Biochemist: The target is a Planctomycetota carbonic anhydrase: MTFCTAINCLDGRTQEPVVAYLKNHFKVKYVDMITEAGPVQYLADDPSGQIANSILERTELTIVRHNVVNVAIVAHYNCLGNPVCEKTQKRQLTHARDFLKKKFPKQNIQNFWVDSDWQLNIIE

The starting nanobody is: QVQLVESGGGVVQAGGSLRLSCAASGSGYIIYRMAWYRQAPGNVRRLVAAIMLLSGVTNYEDSVRGRFTISRDNAENTVSLQMNSLKPEDTAIYYCNVQKVDKATRDLGESWGQGTQVTVSS

This is the structural model for those sequences.
């Protein structure tokens, strides 16, 4: 496996930490990055909307083209695009993972939280 | 190397219905998106409806939303466009399109059908 997919915020503070962590965590060379302003809110709270559909289409392309098995959903501390508390963002992550697993049942969907020290944490 | 066979076009009165079908055949490719485009005389070819084959996400041109339904039949490797409440403005040549990945090279590609005429009379 040389690729994984990450659904992550467009916030530049997350980009290098997410890529570095996921390369090591999934043992891959590349991370296909799909960005939005706080994407977890759309997957959780507006899953039939246009932004969620765009995320799904781009995720599907990475799965088909790059044989992606592992898909990460990432939320982070101080997300201006999704300005809700950490507890709410973690609940959104749970809903988002369940939604993506229904759409991509053969893929491993895993949640991550980027904390105030800009380090990734696995969310069960 | 993916061959597309379109069917279901024809002449219909306004308010009527038609169902277009597109069967994809061939090997060596993974098809991930199937779509219908249409082209009226003097106009460019425009997207009508598309469906992603893994996620099932659909997209529709605004003027057909609620009247047309794109669907897939995995058992027959076909995609269909159910067209209801047809209007004279829907008159066009309808083209099936697929987006595909070469299994060996992972190159992206697409294939087009030859087109089928839909004519909606007043």
């Amino acid at each position: 496996m040389t690729f994984c997919t990450a659904i992550n915020c467009l916030d530049g503070r997350t980009q290098e930490p997410v890529v570095a962590y996921l390369k090591n965590h999934f043992k891959v060379k590349y991370v296909d990055m799909i960005t939005e302003a706080g994407p977890v809110q759309y997957l959780a709270d507006d899953p039939s909307g246009q932004i969620a559909n765009s995320i799904l289409e781009r995720t599907e392309l990475t799965i088909v083209r790059h044989n992606v098995v592992n898909v990460a959903i990432v939320a982070h501390y101080n997300c201006l695009g999704n300005p809700v508390c950490e507890k709410t963002q973690k609940r959104q992550l749970t809903h988002a993972r369940d939604f993506l697993k229904k759409k991509f049942p053969k893929q491993n969907i895993q949640n991550f939280w980027v904390d105030s020290d800009w380090q990734l944490n696995i969310i069960e | 190397q993916v061959q597309l066979v379109e069917s279901g076009g024809g002449v219909v009165q306004a308010g009527g219905s038609l169902r277009l079908s597109c069967a994809a055949s061939g090997s060596g490719y993974i098809i991930y998106r199937m779509a219908w485009y249409r082209q009226a005389p003097g106009n460019v070819r425009r997207l009508v409806a598309a469906i992603m084959l893994l996620s099932g996400v659909t997209n529709y041109e605004d003027s057909v939303r609620g009247r047309f339904t794109i669907s897939r039949d995995n058992a027959e490797n076909t995609v269909s466009l159910q067209m209801n409440s047809l209007k004279p403005e829907d008159t066009a040549i309808y083209y099936c399109n697929v987006q595909k990945v070469d299994k060996a090279t992972r190159d992206l590609g697409e294939s087009w059908g030859q087109g089928t005429q839909v004519t909606v009379s007043s």

Where do they meet?

Structural biologist: Mainly along a target helix bearing N53, L56, E57, E60, L61, I63, V64 and R65, with N67 and F104 in nearby loops. All three nanobody CDRs contribute. Numbering is sequential along each chain, not an antibody scheme. Every structure and binding effect here is predicted, not measured.

Biochemist: In CDR3, V101 rests against target V64 and R65. Tell me if V101N compromises binding.

Structural biologist: Yes, severely, in the prediction. Asparagine hydrogen-bonds to the target's V64 backbone, but the packing goes and neighbouring contacts slip. This spot probably needs a nonpolar surface.

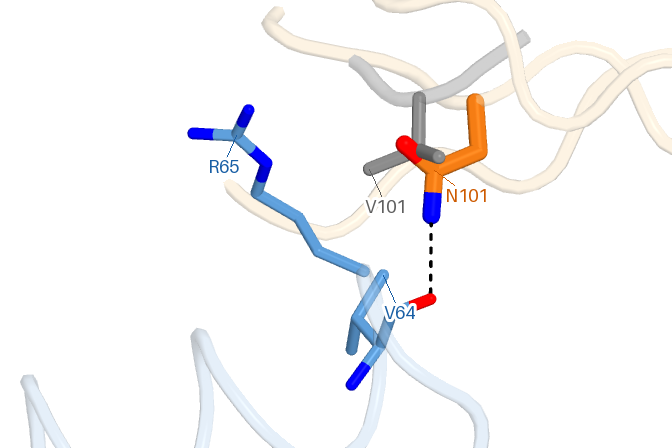
V101N beside target V64 and R65, with the old side chain gray, the new one orange and target residues blue. In every panel, a dashed line is a polar contact in that particular model; the description keeps to bonds found in a majority of the models.

Biochemist: M52, in CDR2, lies against target E57 and E60. Is M52N likely to be harmful?

Structural biologist: No, likely neutral. Asparagine touches only E60, so methionine's length seems dispensable.

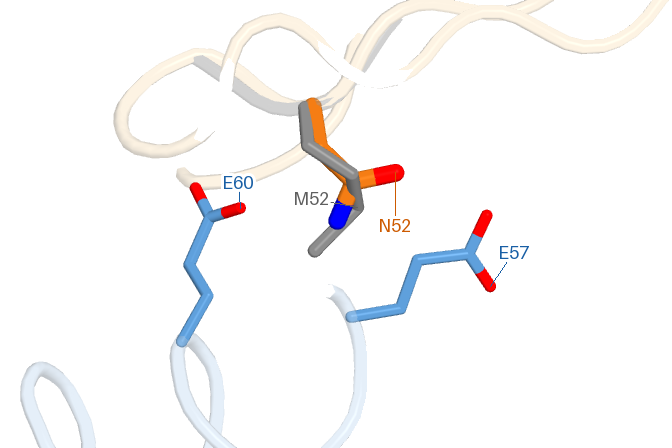
M52N with target E57 and E60.

Biochemist: CDR1's Y32 touches target L61 and V64, and CDR2's V57 touches target N53, L56 and E57. Does Y32W with V57A retain, exceed or fall short of the starting binding?

Structural biologist: It exceeds it in the model and becomes the working design. Tryptophan also reaches target E57, while alanine keeps N53 and L56. Binder R33 gains a salt bridge to target E57, and binder T58 a backbone hydrogen bond to target N53. A broader ring and a smaller neighbour may seat the helix better, though I can't separate their effects.

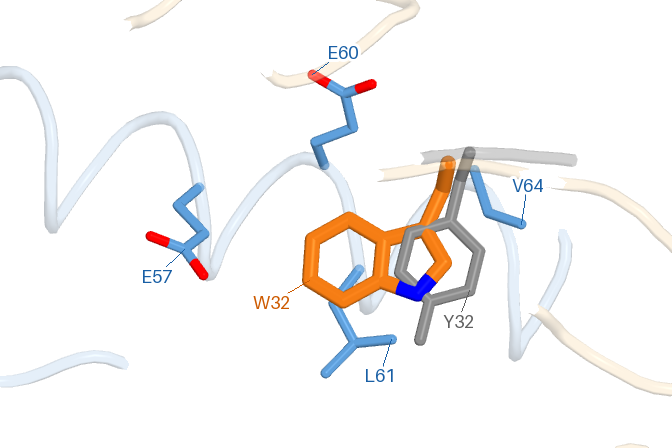
Y32W with target E57, E60, L61 and V64.

Biochemist: Now W32 covers target E57, L61 and V64, and M52 still meets E57 and E60. Does W32M with M52N improve recognition?

Structural biologist: No, predicted recognition worsens greatly, and no reliable bound arrangement emerges. Since M52N was tolerated earlier, I suspect losing the ring, but W32M isn't tested alone.

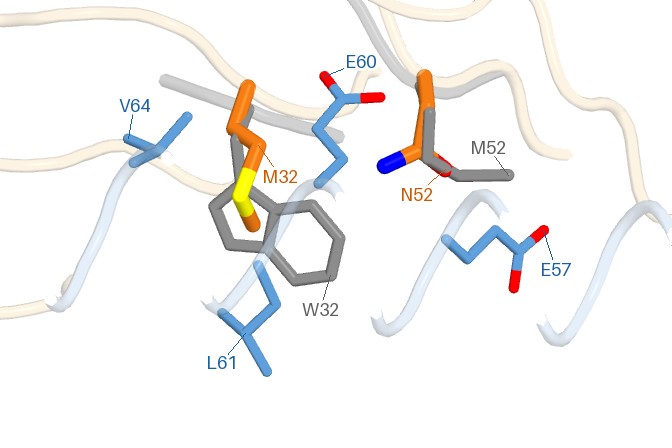
W32M and M52N with target E57, E60, L61 and V64.

Biochemist: In CDR2, L53 hydrogen-bonds through its backbone to target E60, and A57 sits against target N53 and L56. Tell me if L53Y with A57S compromises binding.

Structural biologist: Yes, modelled binding is weaker. The backbone bond survives, but serine only grazes its partners. Binder W32 and R33 lose target E57, and binder T58 loses its bond. Either swap could be shifting the loop.

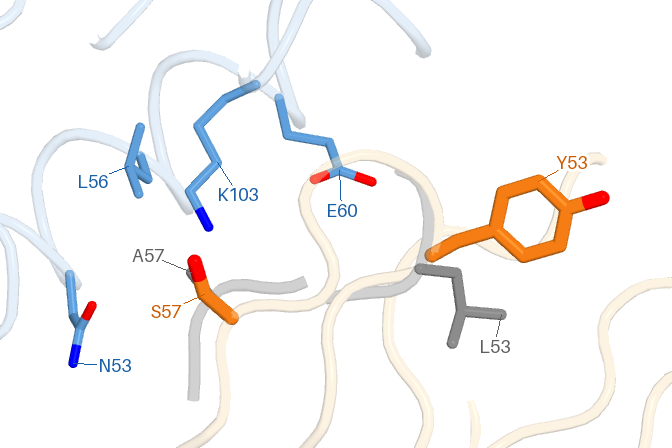
A57S and L53Y with target N53, L56, E60 and K103.

Biochemist: Next door, L54 touches target E60, I63 and F104, and bonds to E60 through its backbone. Is L54I likely to be harmful?

Structural biologist: No, likely beneficial, so it joins the working design. Isoleucine gives up I63 but keeps the rest. Binder W32 now touches target E60, and the binder's framework R65 meets target Q50. Branching nearer the backbone may settle the loop more favorably.

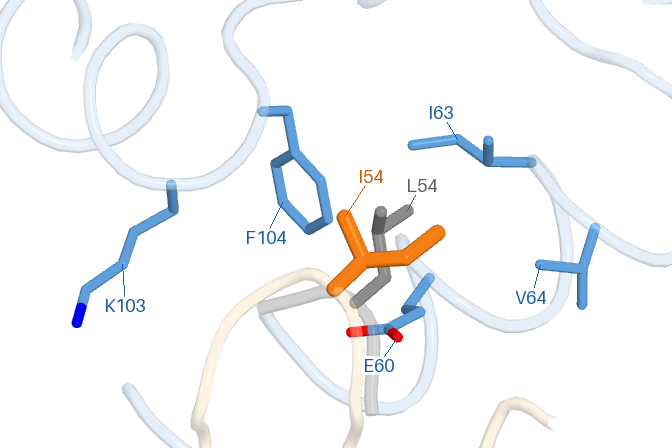
L54I with target E60, I63, V64, K103 and F104.

Biochemist: Take L53, with its backbone bond to target E60, and A57, against target N53 and L56. How does L53V with A57V compare with the working design?

Structural biologist: It falls short in the prediction. Both positions keep their contacts, but binder W32 loses target E57 and E60, and R33's salt bridge breaks. Valine at 57 may hold the helix away, though L53V could contribute too.

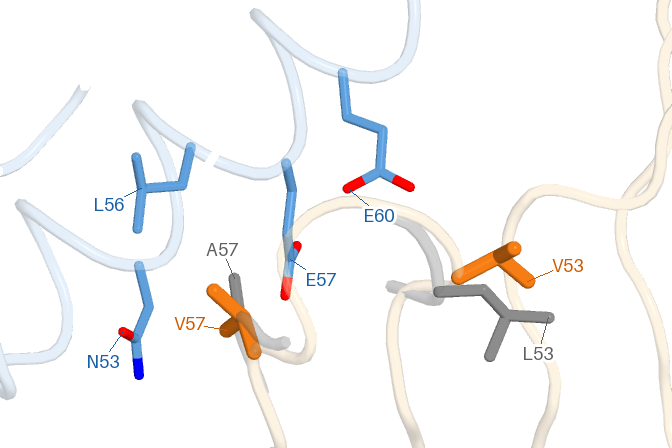
A57V and L53V with target N53, L56, E57 and E60.

Biochemist: Does L53I alone, at that same backbone contact with target E60, improve recognition?

Structural biologist: No, computed recognition worsens. The bond persists, and only binder W32's contact with E60 disappears. That explains little; leucine may help shape the loop.

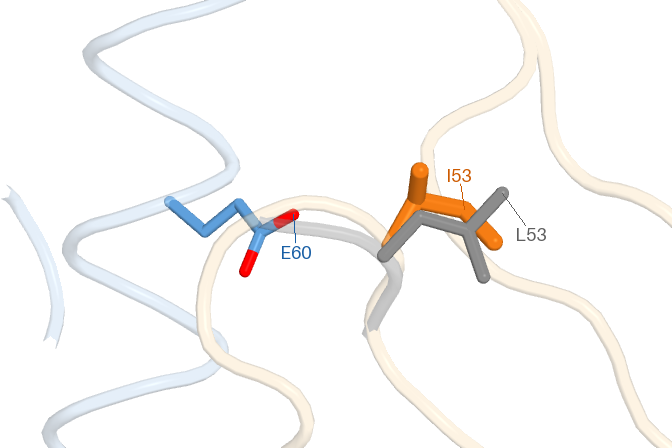
L53I with target E60.

Biochemist: In CDR3, L108 now leans on target L61 and R65. Tell me if L108M compromises binding.

Structural biologist: Yes, it's predicted to be much weaker. Methionine keeps R65 but misses L61, and binder W32 loses target E57 and E60. Leucine's shape probably completes a hydrophobic cluster around L61.

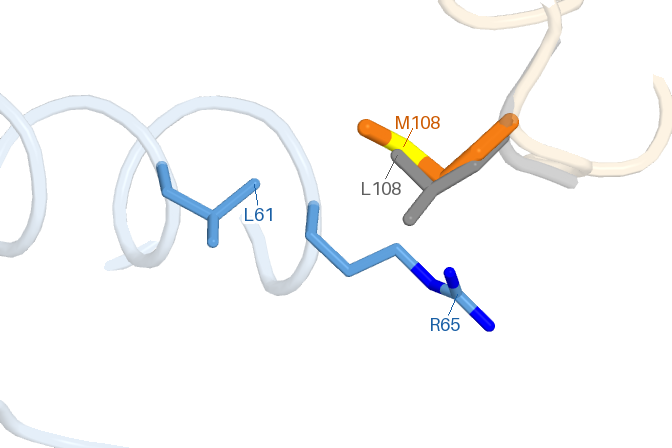
L108M with target L61 and R65.

Biochemist: CDR2's S55 nestles among target L56, K103 and F104. It makes backbone hydrogen bonds with E60 and K103, and its hydroxyl bonds to E60. Is S55Y likely to be harmful?

Structural biologist: Yes, likely very harmful. The model finds no convincing complex, presumably because the ring can't fit where serine does.

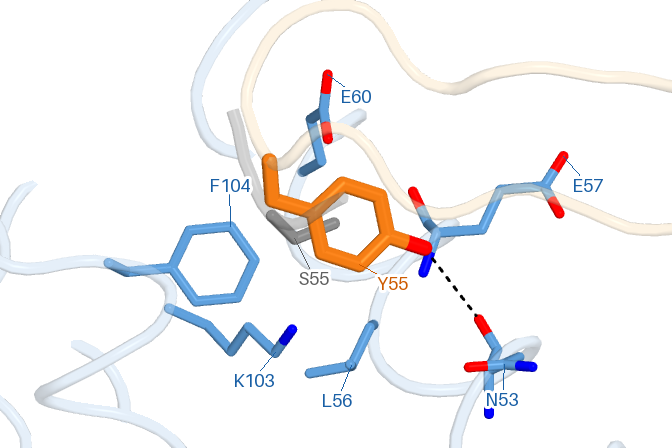
S55Y with target N53, L56, E57, E60, K103 and F104.

Biochemist: Consider L53D with L108V, replacing the leucine whose backbone holds target E60 and the one on target L61 and R65. Does that retain, exceed or fall short of the working design's binding?

Structural biologist: It falls far short in the model. Aspartate keeps the backbone bond but puts negative charge beside E60. Valine misses L61, and binder W32 again loses target E57 and E60. Repulsion and poorer packing are both plausible causes.

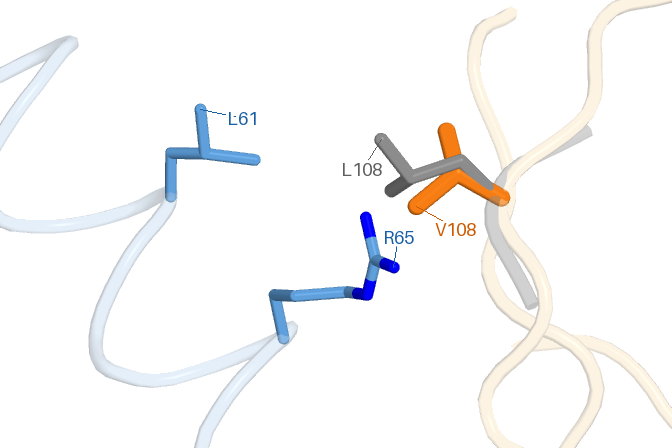
L108V with target L61 and R65.

Biochemist: In the working design, CDR3's R106 makes a backbone hydrogen bond to target R65. Does R106L improve recognition?

Structural biologist: No, predicted recognition declines. That bond stays, while binder W32 loses target E60. Arginine also bonded to the target's V64 backbone and N67 at the start, which leucine's side chain can't do, but the present contacts don't settle the cause.

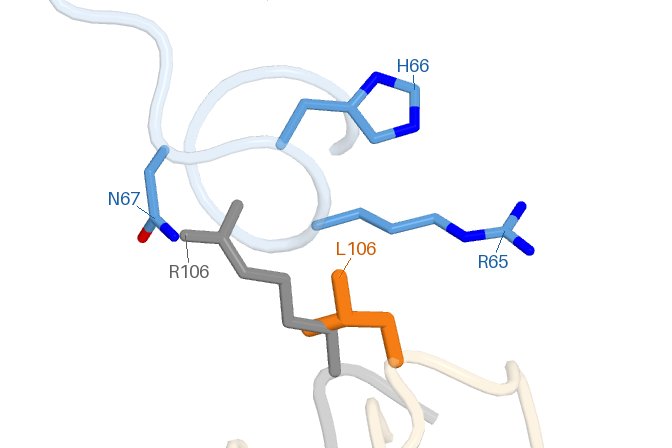
R106L with target R65, H66 and N67.

Biochemist: Back at S55, between target L56, E60, K103 and F104, tell me if S55T compromises binding.

Structural biologist: Yes, the predicted loss is large, with no trustworthy placement on the target. Threonine keeps a hydroxyl, so even one extra methyl seems too much here.

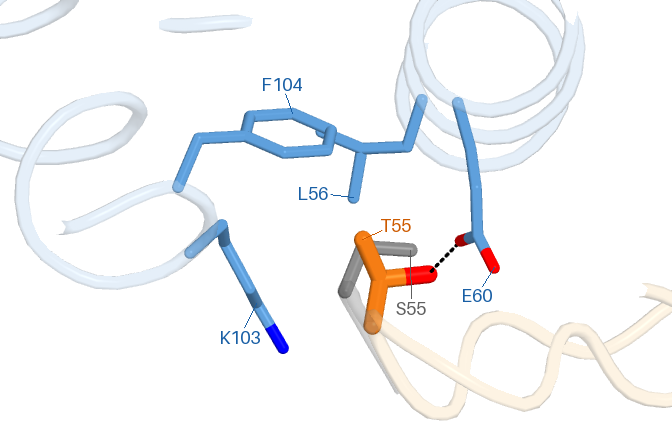
S55T with target L56, E60, K103 and F104.

Biochemist: CDR1's R33 forms that salt bridge with target E57. Is R33L likely to be harmful?

Structural biologist: Yes, likely harmful. Leucine still touches E57, and binder W32 loses target E60. Nonpolar contact is probably a poor substitute for pairing charges.

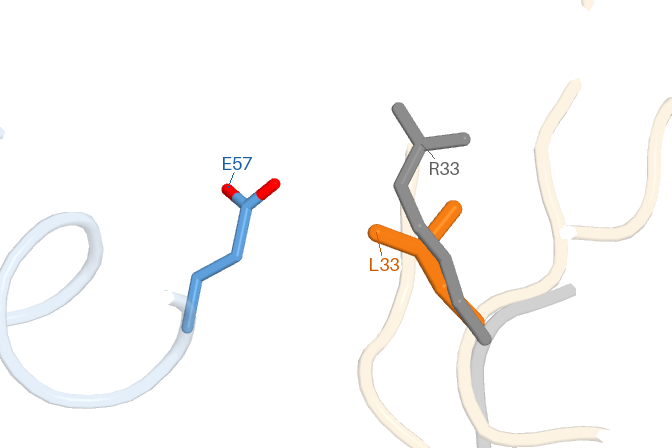
R33L with target E57.

Biochemist: S55's hydroxyl bonds to target E60, next to K103. Where does S55K stand against the working design?

Structural biologist: Far short in the prediction, without a credible docked structure. Lysine could in principle pair with E60, but it's long and would bring positive charge near K103. All three replacements are bigger than serine, which points to crowding.

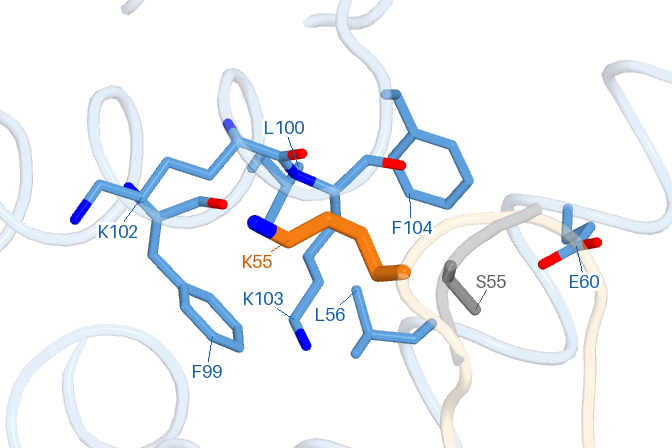
S55K laid onto the earlier design's pose, with target L56, E60, K103 and F104.

Biochemist: W32 spans target E57, E60, L61 and V64, and R106 has its backbone bond to target R65. Does W32F with R106Q improve recognition?

Structural biologist: No, modelled recognition worsens sharply. Glutamine keeps the backbone bond, but phenylalanine reaches only L61 and V64. The smaller ring may be responsible, though replacing R106 alone was costly too.

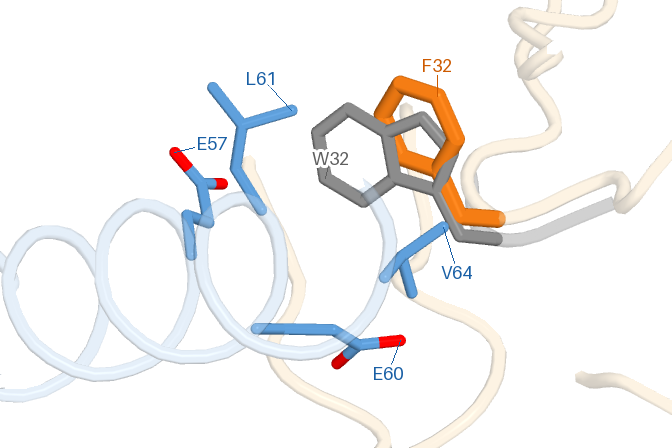
W32F with target E57, E60, L61 and V64.

Biochemist: M52 still lies against target E57 and E60. Tell me if M52T compromises binding.

Structural biologist: It doesn't; it's predicted to strengthen it, and the swap is kept. Threonine stays against E57 and adds a hydrogen bond to E60, which neither methionine nor asparagine made and which probably explains the gain. Binder W32 loses target E60 here too, so that contact seems inessential.

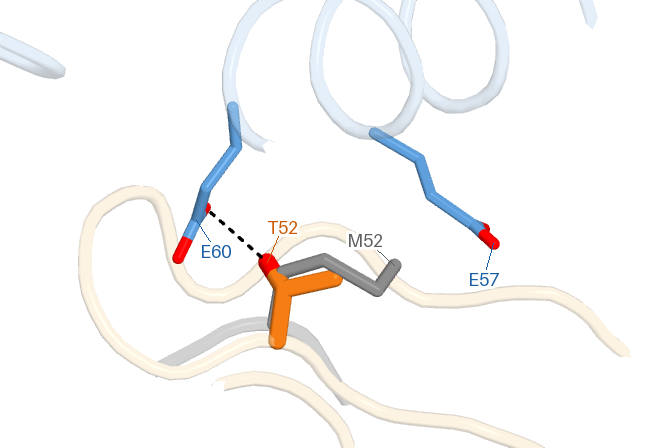
M52T with target E57 and E60.

Biochemist: Which design comes out best overall?

Structural biologist: The one carrying Y32W, M52T, L54I and V57A. Its interface is confidently modelled, and its predicted binding far exceeds the start's. Its sequence is: QVQLVESGGGVVQAGGSLRLSCAASGSGYIIWRMAWYRQAPGNVRRLVAAITLISGATNYEDSVRGRFTISRDNAENTVSLQMNSLKPEDTAIYYCNVQKVDKATRDLGESWGQGTQVTVSS

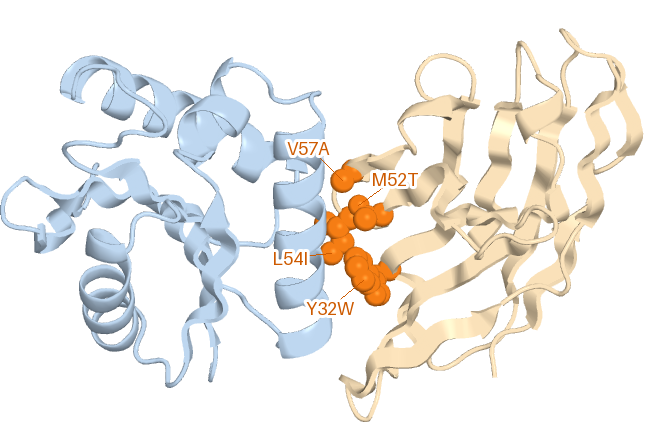
The whole final complex, with the target pale blue, the binder pale orange and side chains that differ from the start as orange spheres.

Biochemist: So what does this target want from a binder?

Structural biologist: The predictions favor surrounding target E60 with hydrogen bonds, from the binder's backbone at 53 to 55 and the small hydroxyl side chains of T52 and S55. They favor arginine at binder 33 to pair with target E57, and at 106, where it bonds to the target's V64 backbone, R65 and N67 in the final model.

Target L61 and V64 suit nonpolar cover from binder W32, V101 and L108, and target F104 suits binder I54. Keep leucine at binder 53, and probably alanine at 57, though that never changes alone.

The predictions argue against enlarging binder S55, making V101 polar, reshaping L108 or removing either arginine. Less certainly, since those swaps come in pairs, avoid shrinking W32 or placing an acid beside target E60.